Designing a small helical binder for a bacterial DUF4440 protein

The site on this bacterial DUF4440 domain-containing protein mixes aromatic and aliphatic side chains with amides, hydroxyls and positively charged arginines. A binder has to cover the greasy parts while giving any polar group it buries a suitable partner. All structures and binding effects here come from computation, with no laboratory measurement behind them.

Target sequence, possibly one domain of a longer protein: MNQSTEAAKIPMRFQEAWNTHDMDAFGRLFHPDATFVNRFGSYWRGVNQIVTGHTGIHATIYRDSTLENDAPDVDTIADNAAILHFWSRLSAGDAHPAGPHQIDTLILAVVTLREGEWRIQALENVTLTNPMTGAVRLRS

Starting binder: MKNKSVEELREAFREALELLKELAKKDKDENAEAFVDEVEDVLEEFADVKNSEAFGKFVEEILEEAGKYFSEEEVKEVLKLFY

The predicted pose of the binder on its target:
Amino acid sequence: MNQSTEAAKIPMRFQEAWNTHDMDAFGRLFHPDATFVNRFGSYWRGVNQIVTGHTGIHATIYRDSTLENDAPDVDTIADNAAILHFWSRLSAGDAHPAGPHQIDTLILAVVTLREGEWRIQALENVTLTNPMTGAVRLRS
Amino acid sequence: MKNKSVEELREAFREALELLKELAKKDKDENAEAFVDEVEDVLEEFADVKNSEAFGKFVEEILEEAGKYFSEEEVKEVLKLFY
């Protein structure tokens, strides 16, 4: 089995868990000791904090949101580890107080194979911004 | 929450989140703290939101979700900030 092929599926699994708003499925994306930096700079350590940090927004402002993730750039760094970079588009809906809008981010994910399962070991999420103004912008 | 401006609701909500964060820290409840962190981060992006009914609904939903992480008594304490 090609290990980089399985690692490359992580962005699709992330999208599916987000779009179903299934926080149990979302948590299964991560190793128990994973780390997560969200697009605002909040830093969570361990799958419990990661899930807790997402459960509220999936119950409220993002309950009708969707993600569209691109196929990742995959950099294999060991038999059991890869670095993924992929673009992610979040579409917020009417549940959001600001109304419908989109946000593009570039996600870096370190994914590792442990006990037969590829999962996220570390994730950082960077909002695409205008470097002159700091304003959020979309790709293209 | 009725008859409050967006700015009045925002200020009360910030105070509510500060209180909840202090309670989570006192209890050493890192999951409750992560919940408050996420809401605070998202709230900063609402600085320009002008629709007070939409914002008030958001606040109500967040306080309801807070019941998963905080006791009924703790949530009631926080609710006093809005009345």

The binder faces the site with its second and third helices and the loop between them. Every mutation is in the binder, and each mutant is built on and compared with the working design, the best one so far.

Problem: How does the starting binder respond to Asn31→Gln + Asp41→Val + Glu61→Asp?

Solution: The modelled interaction gets weaker. Originally, Asn31 rests on the target's Asn48 and Thr52, Asp41 lies against its Phe40 and hydrogen-bonds to its Ser42, and Glu61 forms a salt bridge with its Arg63. Valine cannot make that side-chain hydrogen bond, and aspartate has less reach, but the mutant has no reliable pose and no single cause can be identified.

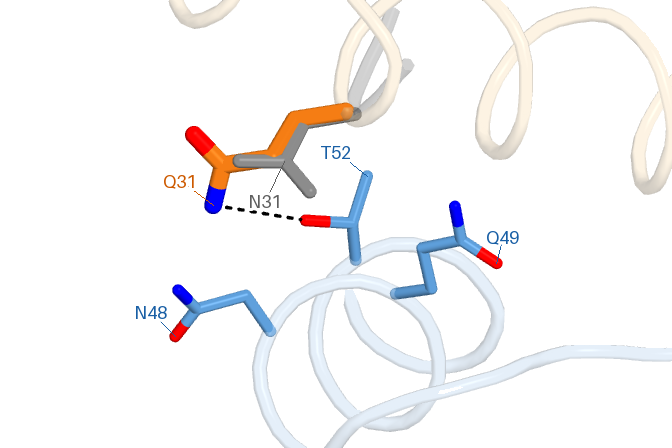
Asn31→Gln beside the target's Asn48, Gln49 and Thr52, with the old side chain gray, the new one orange and target residues blue. The close-ups each come from a single predicted structure, whose polar contacts are dashed; a bond that most other predictions lack is treated as absent in the text.

Problem: What does Asp41→Glu do in the second helix?

Solution: This mutant is predicted to bind more weakly. Its placement is uncertain, but since the charge is unchanged, the extra methylene may carry the carboxylate past the target's Ser42.

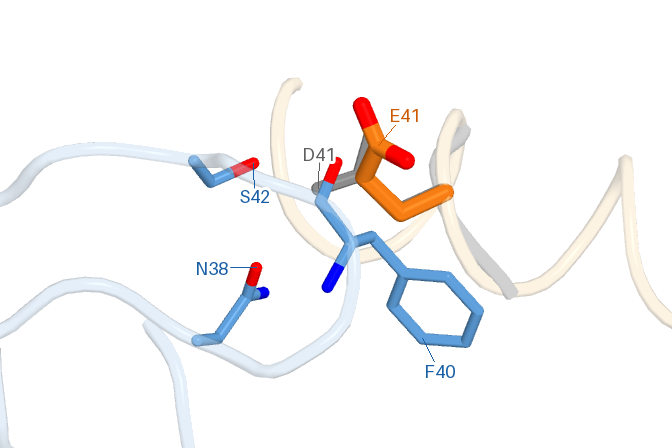
Asp41→Glu with the target's Asn38, Phe40 and Ser42.

Problem: What follows from Glu30→Asp + Val49→His + Glu61→Pro?

Solution: Predicted affinity is about the same, so the working design stays. Asp30 keeps a link to the target's Gln49, now a hydrogen bond involving backbone. His49 only grazes the target's Pro97 and Ala98, where valine packed, and Pro61 gives up the salt bridge to its Arg63. The binder's Asp37 gains a hydrogen bond and packing with the target's Trp44, which may offset the losses.

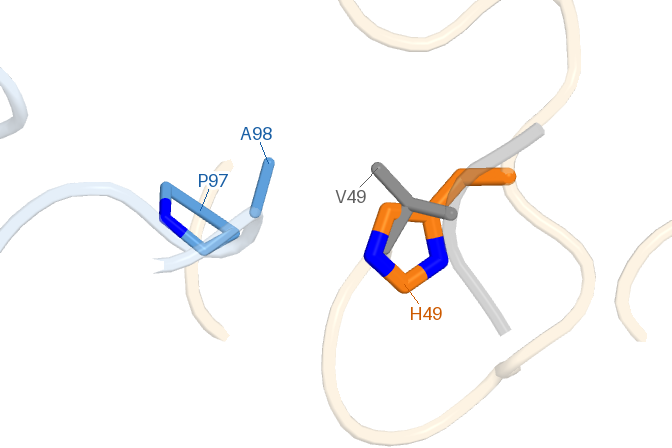
Val49→His with the target's Pro97 and Ala98.

Problem: How does the charge reversal Glu38→Lys fare?

Solution: It brings a predicted loss. The binder's Glu38 lies against the target's Gly53 and Ile57. A long, positive side chain may suit that spot poorly, though no dependable pose is available to show it.

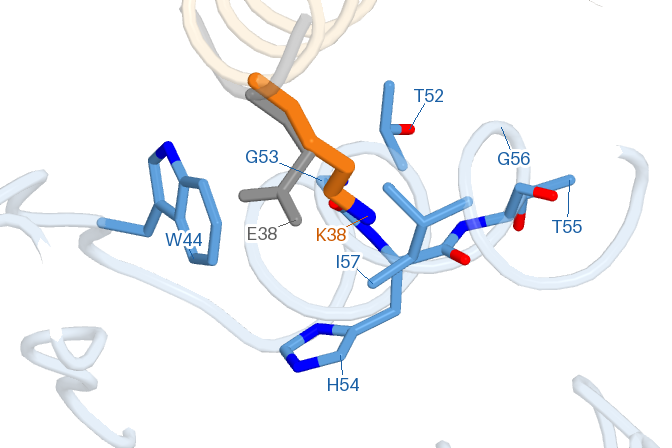
Glu38→Lys laid onto the earlier design's pose, near the target's Trp44, Gly53 and Ile57.

Problem: What is the effect of Asp41→Trp?

Solution: The mutant is a poorer predicted binder, with no clear docking position. An indole could in principle stack on the target's Phe40, but it is probably too bulky to replace aspartate's short link to the target's Ser42.

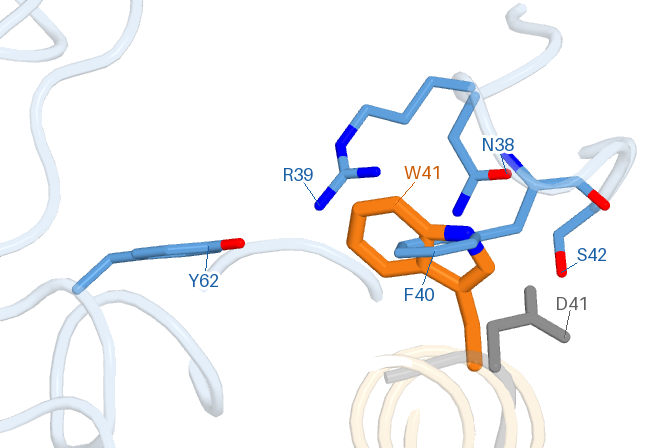
Asp41→Trp laid onto the earlier design's pose, near the target's Arg39, Phe40 and Ser42.

Problem: And Asp41→Tyr, an aromatic ring with a hydroxyl?

Solution: Predicted affinity is lower, and the pose is again unsettled. Tyrosine can hydrogen-bond, but its hydroxyl sits much farther from the backbone than aspartate's oxygens, probably too far out for the target's Ser42.

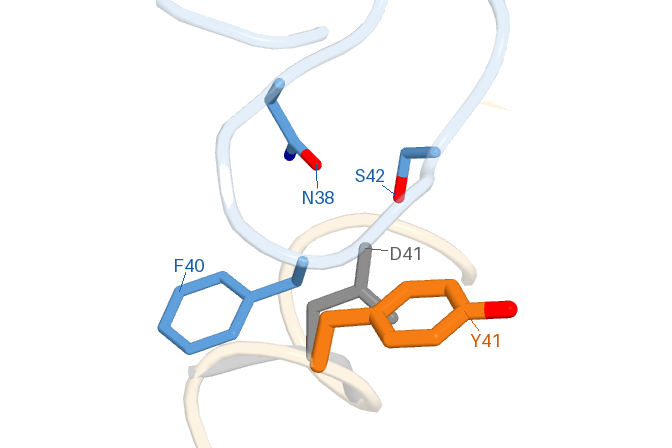
Asp41→Tyr with the target's Asn38, Phe40 and Ser42.

Problem: What comes of Glu45→Asp + Phe46→Thr + Val49→Met, in the second helix and following loop?

Solution: Predicted binding is essentially unchanged, and the mutant is not kept. In the working design, Glu45 pairs with the target's Arg39 and rests on its Phe40, Phe46 covers its Ile61, His96 and Pro97, and Val49 meets its Pro97 and Ala98. The mutant cannot be placed reliably, so contacts do not explain the tolerance.

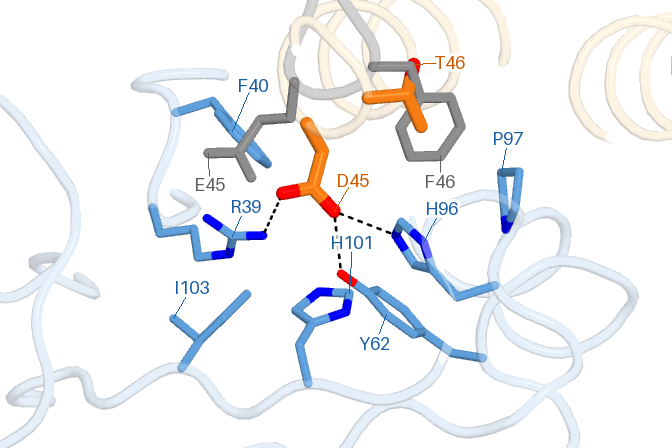
Glu45→Asp + Phe46→Thr near the target's Arg39, Phe40, His96 and Pro97.

Problem: What happens with Asp37→Gly?

Solution: The modelled interaction weakens. Asp37 only brushes the target's Ser42 and Trp44, and the mutant's pose is uncertain, so contacts say little. Glycine's flexibility may destabilize the second helix, which carries much of the interface.

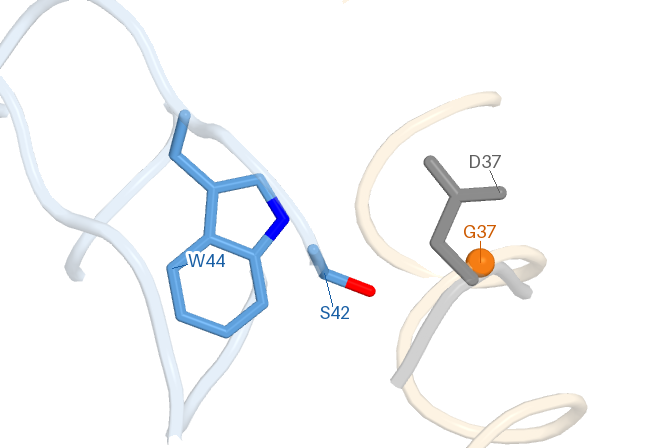
Asp37→Gly with the target's Ser42 and Trp44.

Problem: How does Asp41→Asn compare?

Solution: It is predicted to bind more tightly and becomes the working design. Asn41 keeps both the packing on the target's Phe40 and the hydrogen bond to its Ser42. A neutral amide of aspartate's size probably costs less to withdraw from water, while avoiding the extra length of glutamate and the aromatics. Elsewhere, the binder's Asn31 gains a hydrogen bond to the target's Thr52, and some packing on the same target helix is lost.

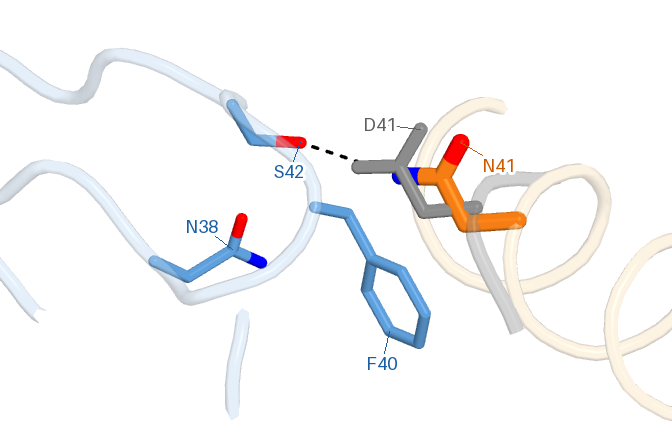
Asp41→Asn with the target's Asn38, Phe40 and Ser42.

Problem: With Asn41 in place, what does Glu38→Arg do?

Solution: Predicted affinity is far lower. In this working design, the binder's Glu38 hydrogen-bonds to the target's Asn38 and packs against its Phe40 and Trp44. Arginine, long and positive like lysine, may be unable to reproduce that fit, although the mutant yields no trustworthy pose.

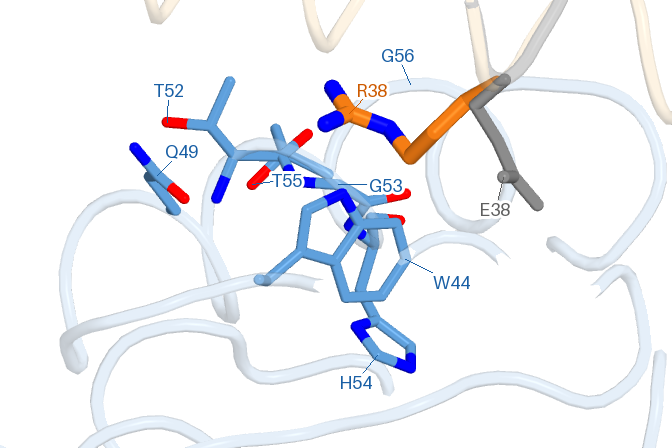
Glu38→Arg laid onto the earlier design's pose, near the target's Trp44, Thr52 and Gly53.

Problem: What about Glu38→Arg + Phe46→Leu + Glu65→Arg?

Solution: There is no clear predicted change, and the working design stands. The binder shifts, moving residue 38 from the target's Asn38, Phe40 and Trp44 to its Thr55 and Gly56. Leu46 meets the target's Ile61 and Pro97 in place of His96. Arg65 sits near the target's like-charged Arg63, whereas Glu65 touched its Gly56. The shift may be what accommodates Arg38, but neither companion mutation can be credited alone.

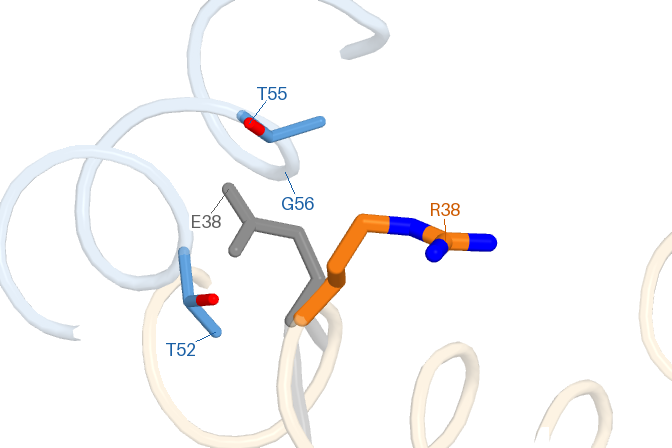
Glu38→Arg with the old binder laid onto the new pose, near the target's Thr52, Thr55 and Gly56.

Problem: Where does Glu30→Arg + Glu45→Asp + Val49→Gln lead?

Solution: The result is a large predicted loss. Beforehand, Glu30 only skims the target's Gln49, Glu45 pairs with its Arg39, and Val49 packs on its Pro97 and Ala98. A shorter acid and a polar replacement for valine could disturb the latter contacts. However, the pose is unresolved, and Asp45 also appeared in a mutant with unchanged predicted binding, so the cause stays open.

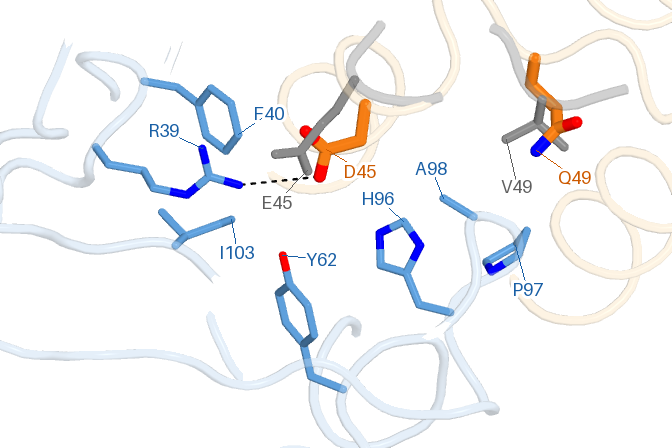
Glu45→Asp + Val49→Gln near the target's Arg39, Phe40, Pro97 and Ala98.

Problem: What does Glu61→Lys do in the third helix?

Solution: The mutant is predicted to bind more weakly. Glu61 forms a salt bridge with the target's Arg63, which already has the binder's Lys57 nearby. Another positive charge probably turns attraction into repulsion, though no firm pose confirms this.

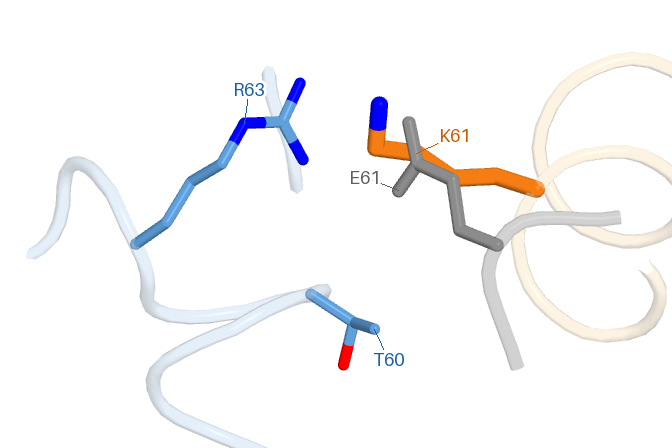
Glu61→Lys with the target's Thr60 and Arg63.

Problem: What is the outcome of Asn31→Leu?

Solution: The modelled interaction gets much stronger, and Leu31 is carried forward. Asn31 touched and hydrogen-bonded to the target's Thr52, whereas leucine spreads across its Asn48, Gln49 and Thr52. Polar residues have carbon surfaces too, and covering these appears to be worth more than the hydrogen bond. The binder's Val42 also gains packing on the target's Ile57, and its Lys50 makes a backbone-to-backbone hydrogen bond with the target's Pro97.

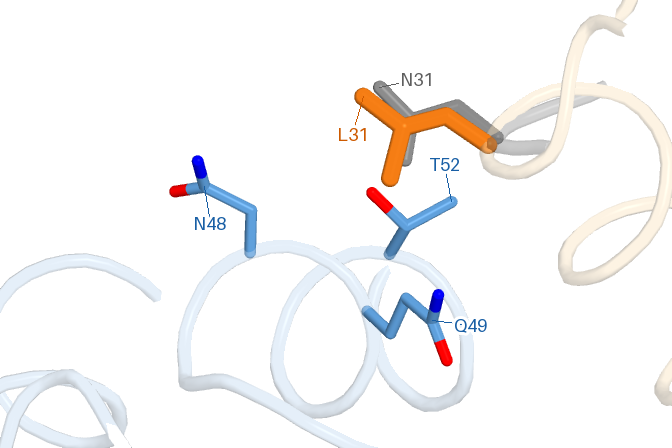
Asn31→Leu with the target's Asn48, Gln49 and Thr52.

Problem: Next to Leu31, how does Glu30→Asp fare?

Solution: It is a far poorer predicted binder. Glu30 hydrogen-bonds to the target's Gln49 in the working design, but the shorter aspartate hardly reaches it. Packing on the target's Gly53 and Ile57 also slips, despite new contacts elsewhere. Asp30 kept a bond to that glutamine in the earlier triple mutant, so the length needed seems to depend on the surrounding design.

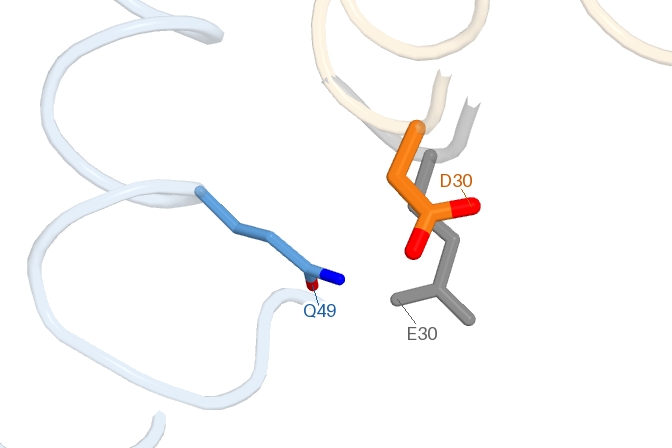
Glu30→Asp with the target's Gln49.

Problem: What results from Ala34→Val + Glu38→Gln + Phe58→Trp?

Solution: Together they give a predicted gain and enter the working design. Val34 packs on the target's Trp44, Gln49 and Thr52, an area alanine scarcely touched. Gln38 keeps glutamate's hydrogen bond to the target's Asn38 and contact with its Trp44, trades its Phe40 for Ile57, and adds a hydrogen bond to its Gly53 backbone. Trp58 retains phenylalanine's packing on the target's Ile61 and Pro97 but leaves its Thr60. Better filling and an amide that can both donate and accept hydrogen bonds may help, but their contributions cannot be separated.

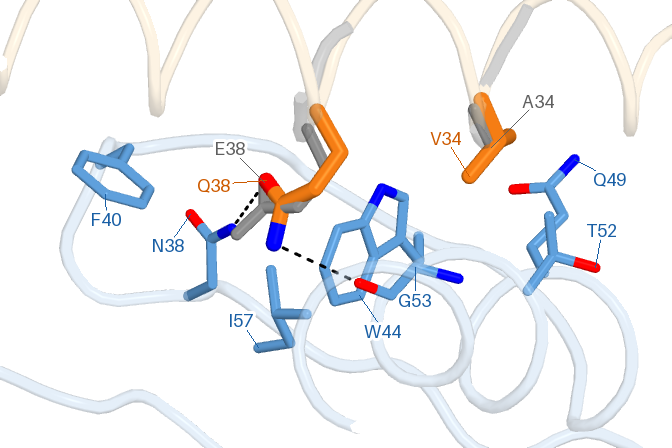
Glu38→Gln + Ala34→Val near the target's Asn38, Trp44, Gln49, Thr52, Gly53 and Ile57.

Problem: What is the effect of Leu31→Ile + Glu61→Leu + Tyr69→Trp?

Solution: Predicted affinity drops, so these mutations are set aside. Ile31 meets the same target residues as leucine, and Trp69 adds the target's Thr55 to tyrosine's contact with its Thr52. Leu61 loses the salt bridge to the target's Arg63, and the binder's Gln38 comes away from the target's Ile57. The missing bridge is a plausible cause, though unproven, since the Pro61 mutant lost it without a net predicted cost.

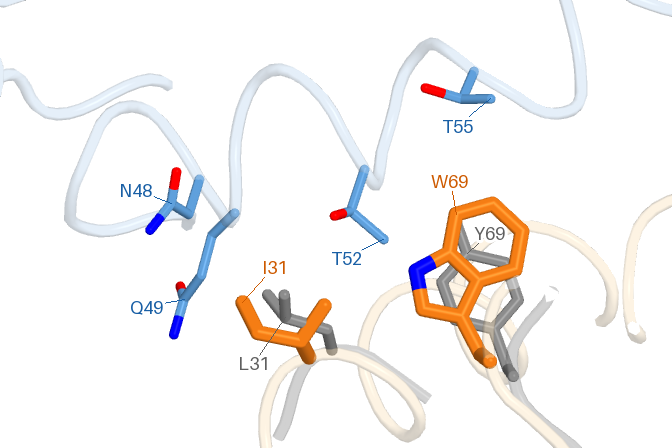
Leu31→Ile + Tyr69→Trp near the target's Asn48, Gln49, Thr52 and Thr55.

The best design overall carries Asn31→Leu + Ala34→Val + Glu38→Gln + Asp41→Asn + Phe58→Trp. It is predicted to bind far more tightly than the starting binder, and its interface is modelled with confidence.

Final binder: MKNKSVEELREAFREALELLKELAKKDKDELAEVFVDQVENVLEEFADVKNSEAFGKWVEEILEEAGKYFSEEEVKEVLKLFY

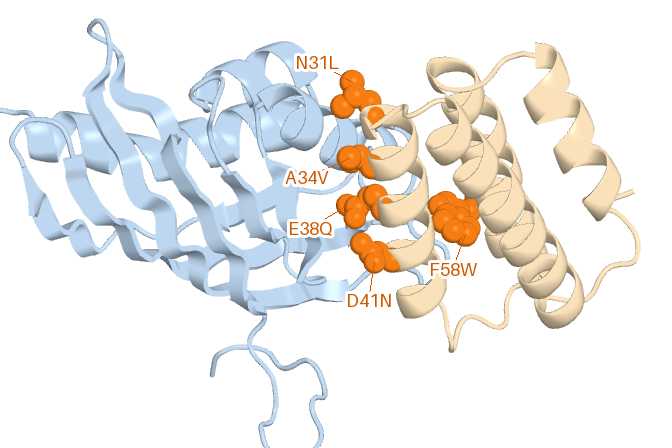
The whole final complex, with the target pale blue, the binder pale orange and the side chains that differ from the start as orange spheres.

The predictions favor a second helix with leucine at binder position 31, covering the target's Asn48, Gln49 and Thr52, and a short neutral amide at 41, meeting its Phe40 and Ser42. These have the clearest support from single mutations. Valine at 34 and glutamine at 38 beside the target's Trp44, with tryptophan at 58 on its Ile61 and Pro97, are favored as a group. The binder's Phe46 and Val49 supply further nonpolar cover around the target's Pro97.

Glutamates at binder positions 30, 45 and 61 reach the target's Gln49, Arg39 and Arg63 respectively, although the one at 45 is never tested alone. The predictions argue against longer or bulkier side chains at 41, glycine at 37, lysine at 61, aspartate at 30 once Leu31 is present, and a positive charge at 38 unless the binder can shift to accommodate it.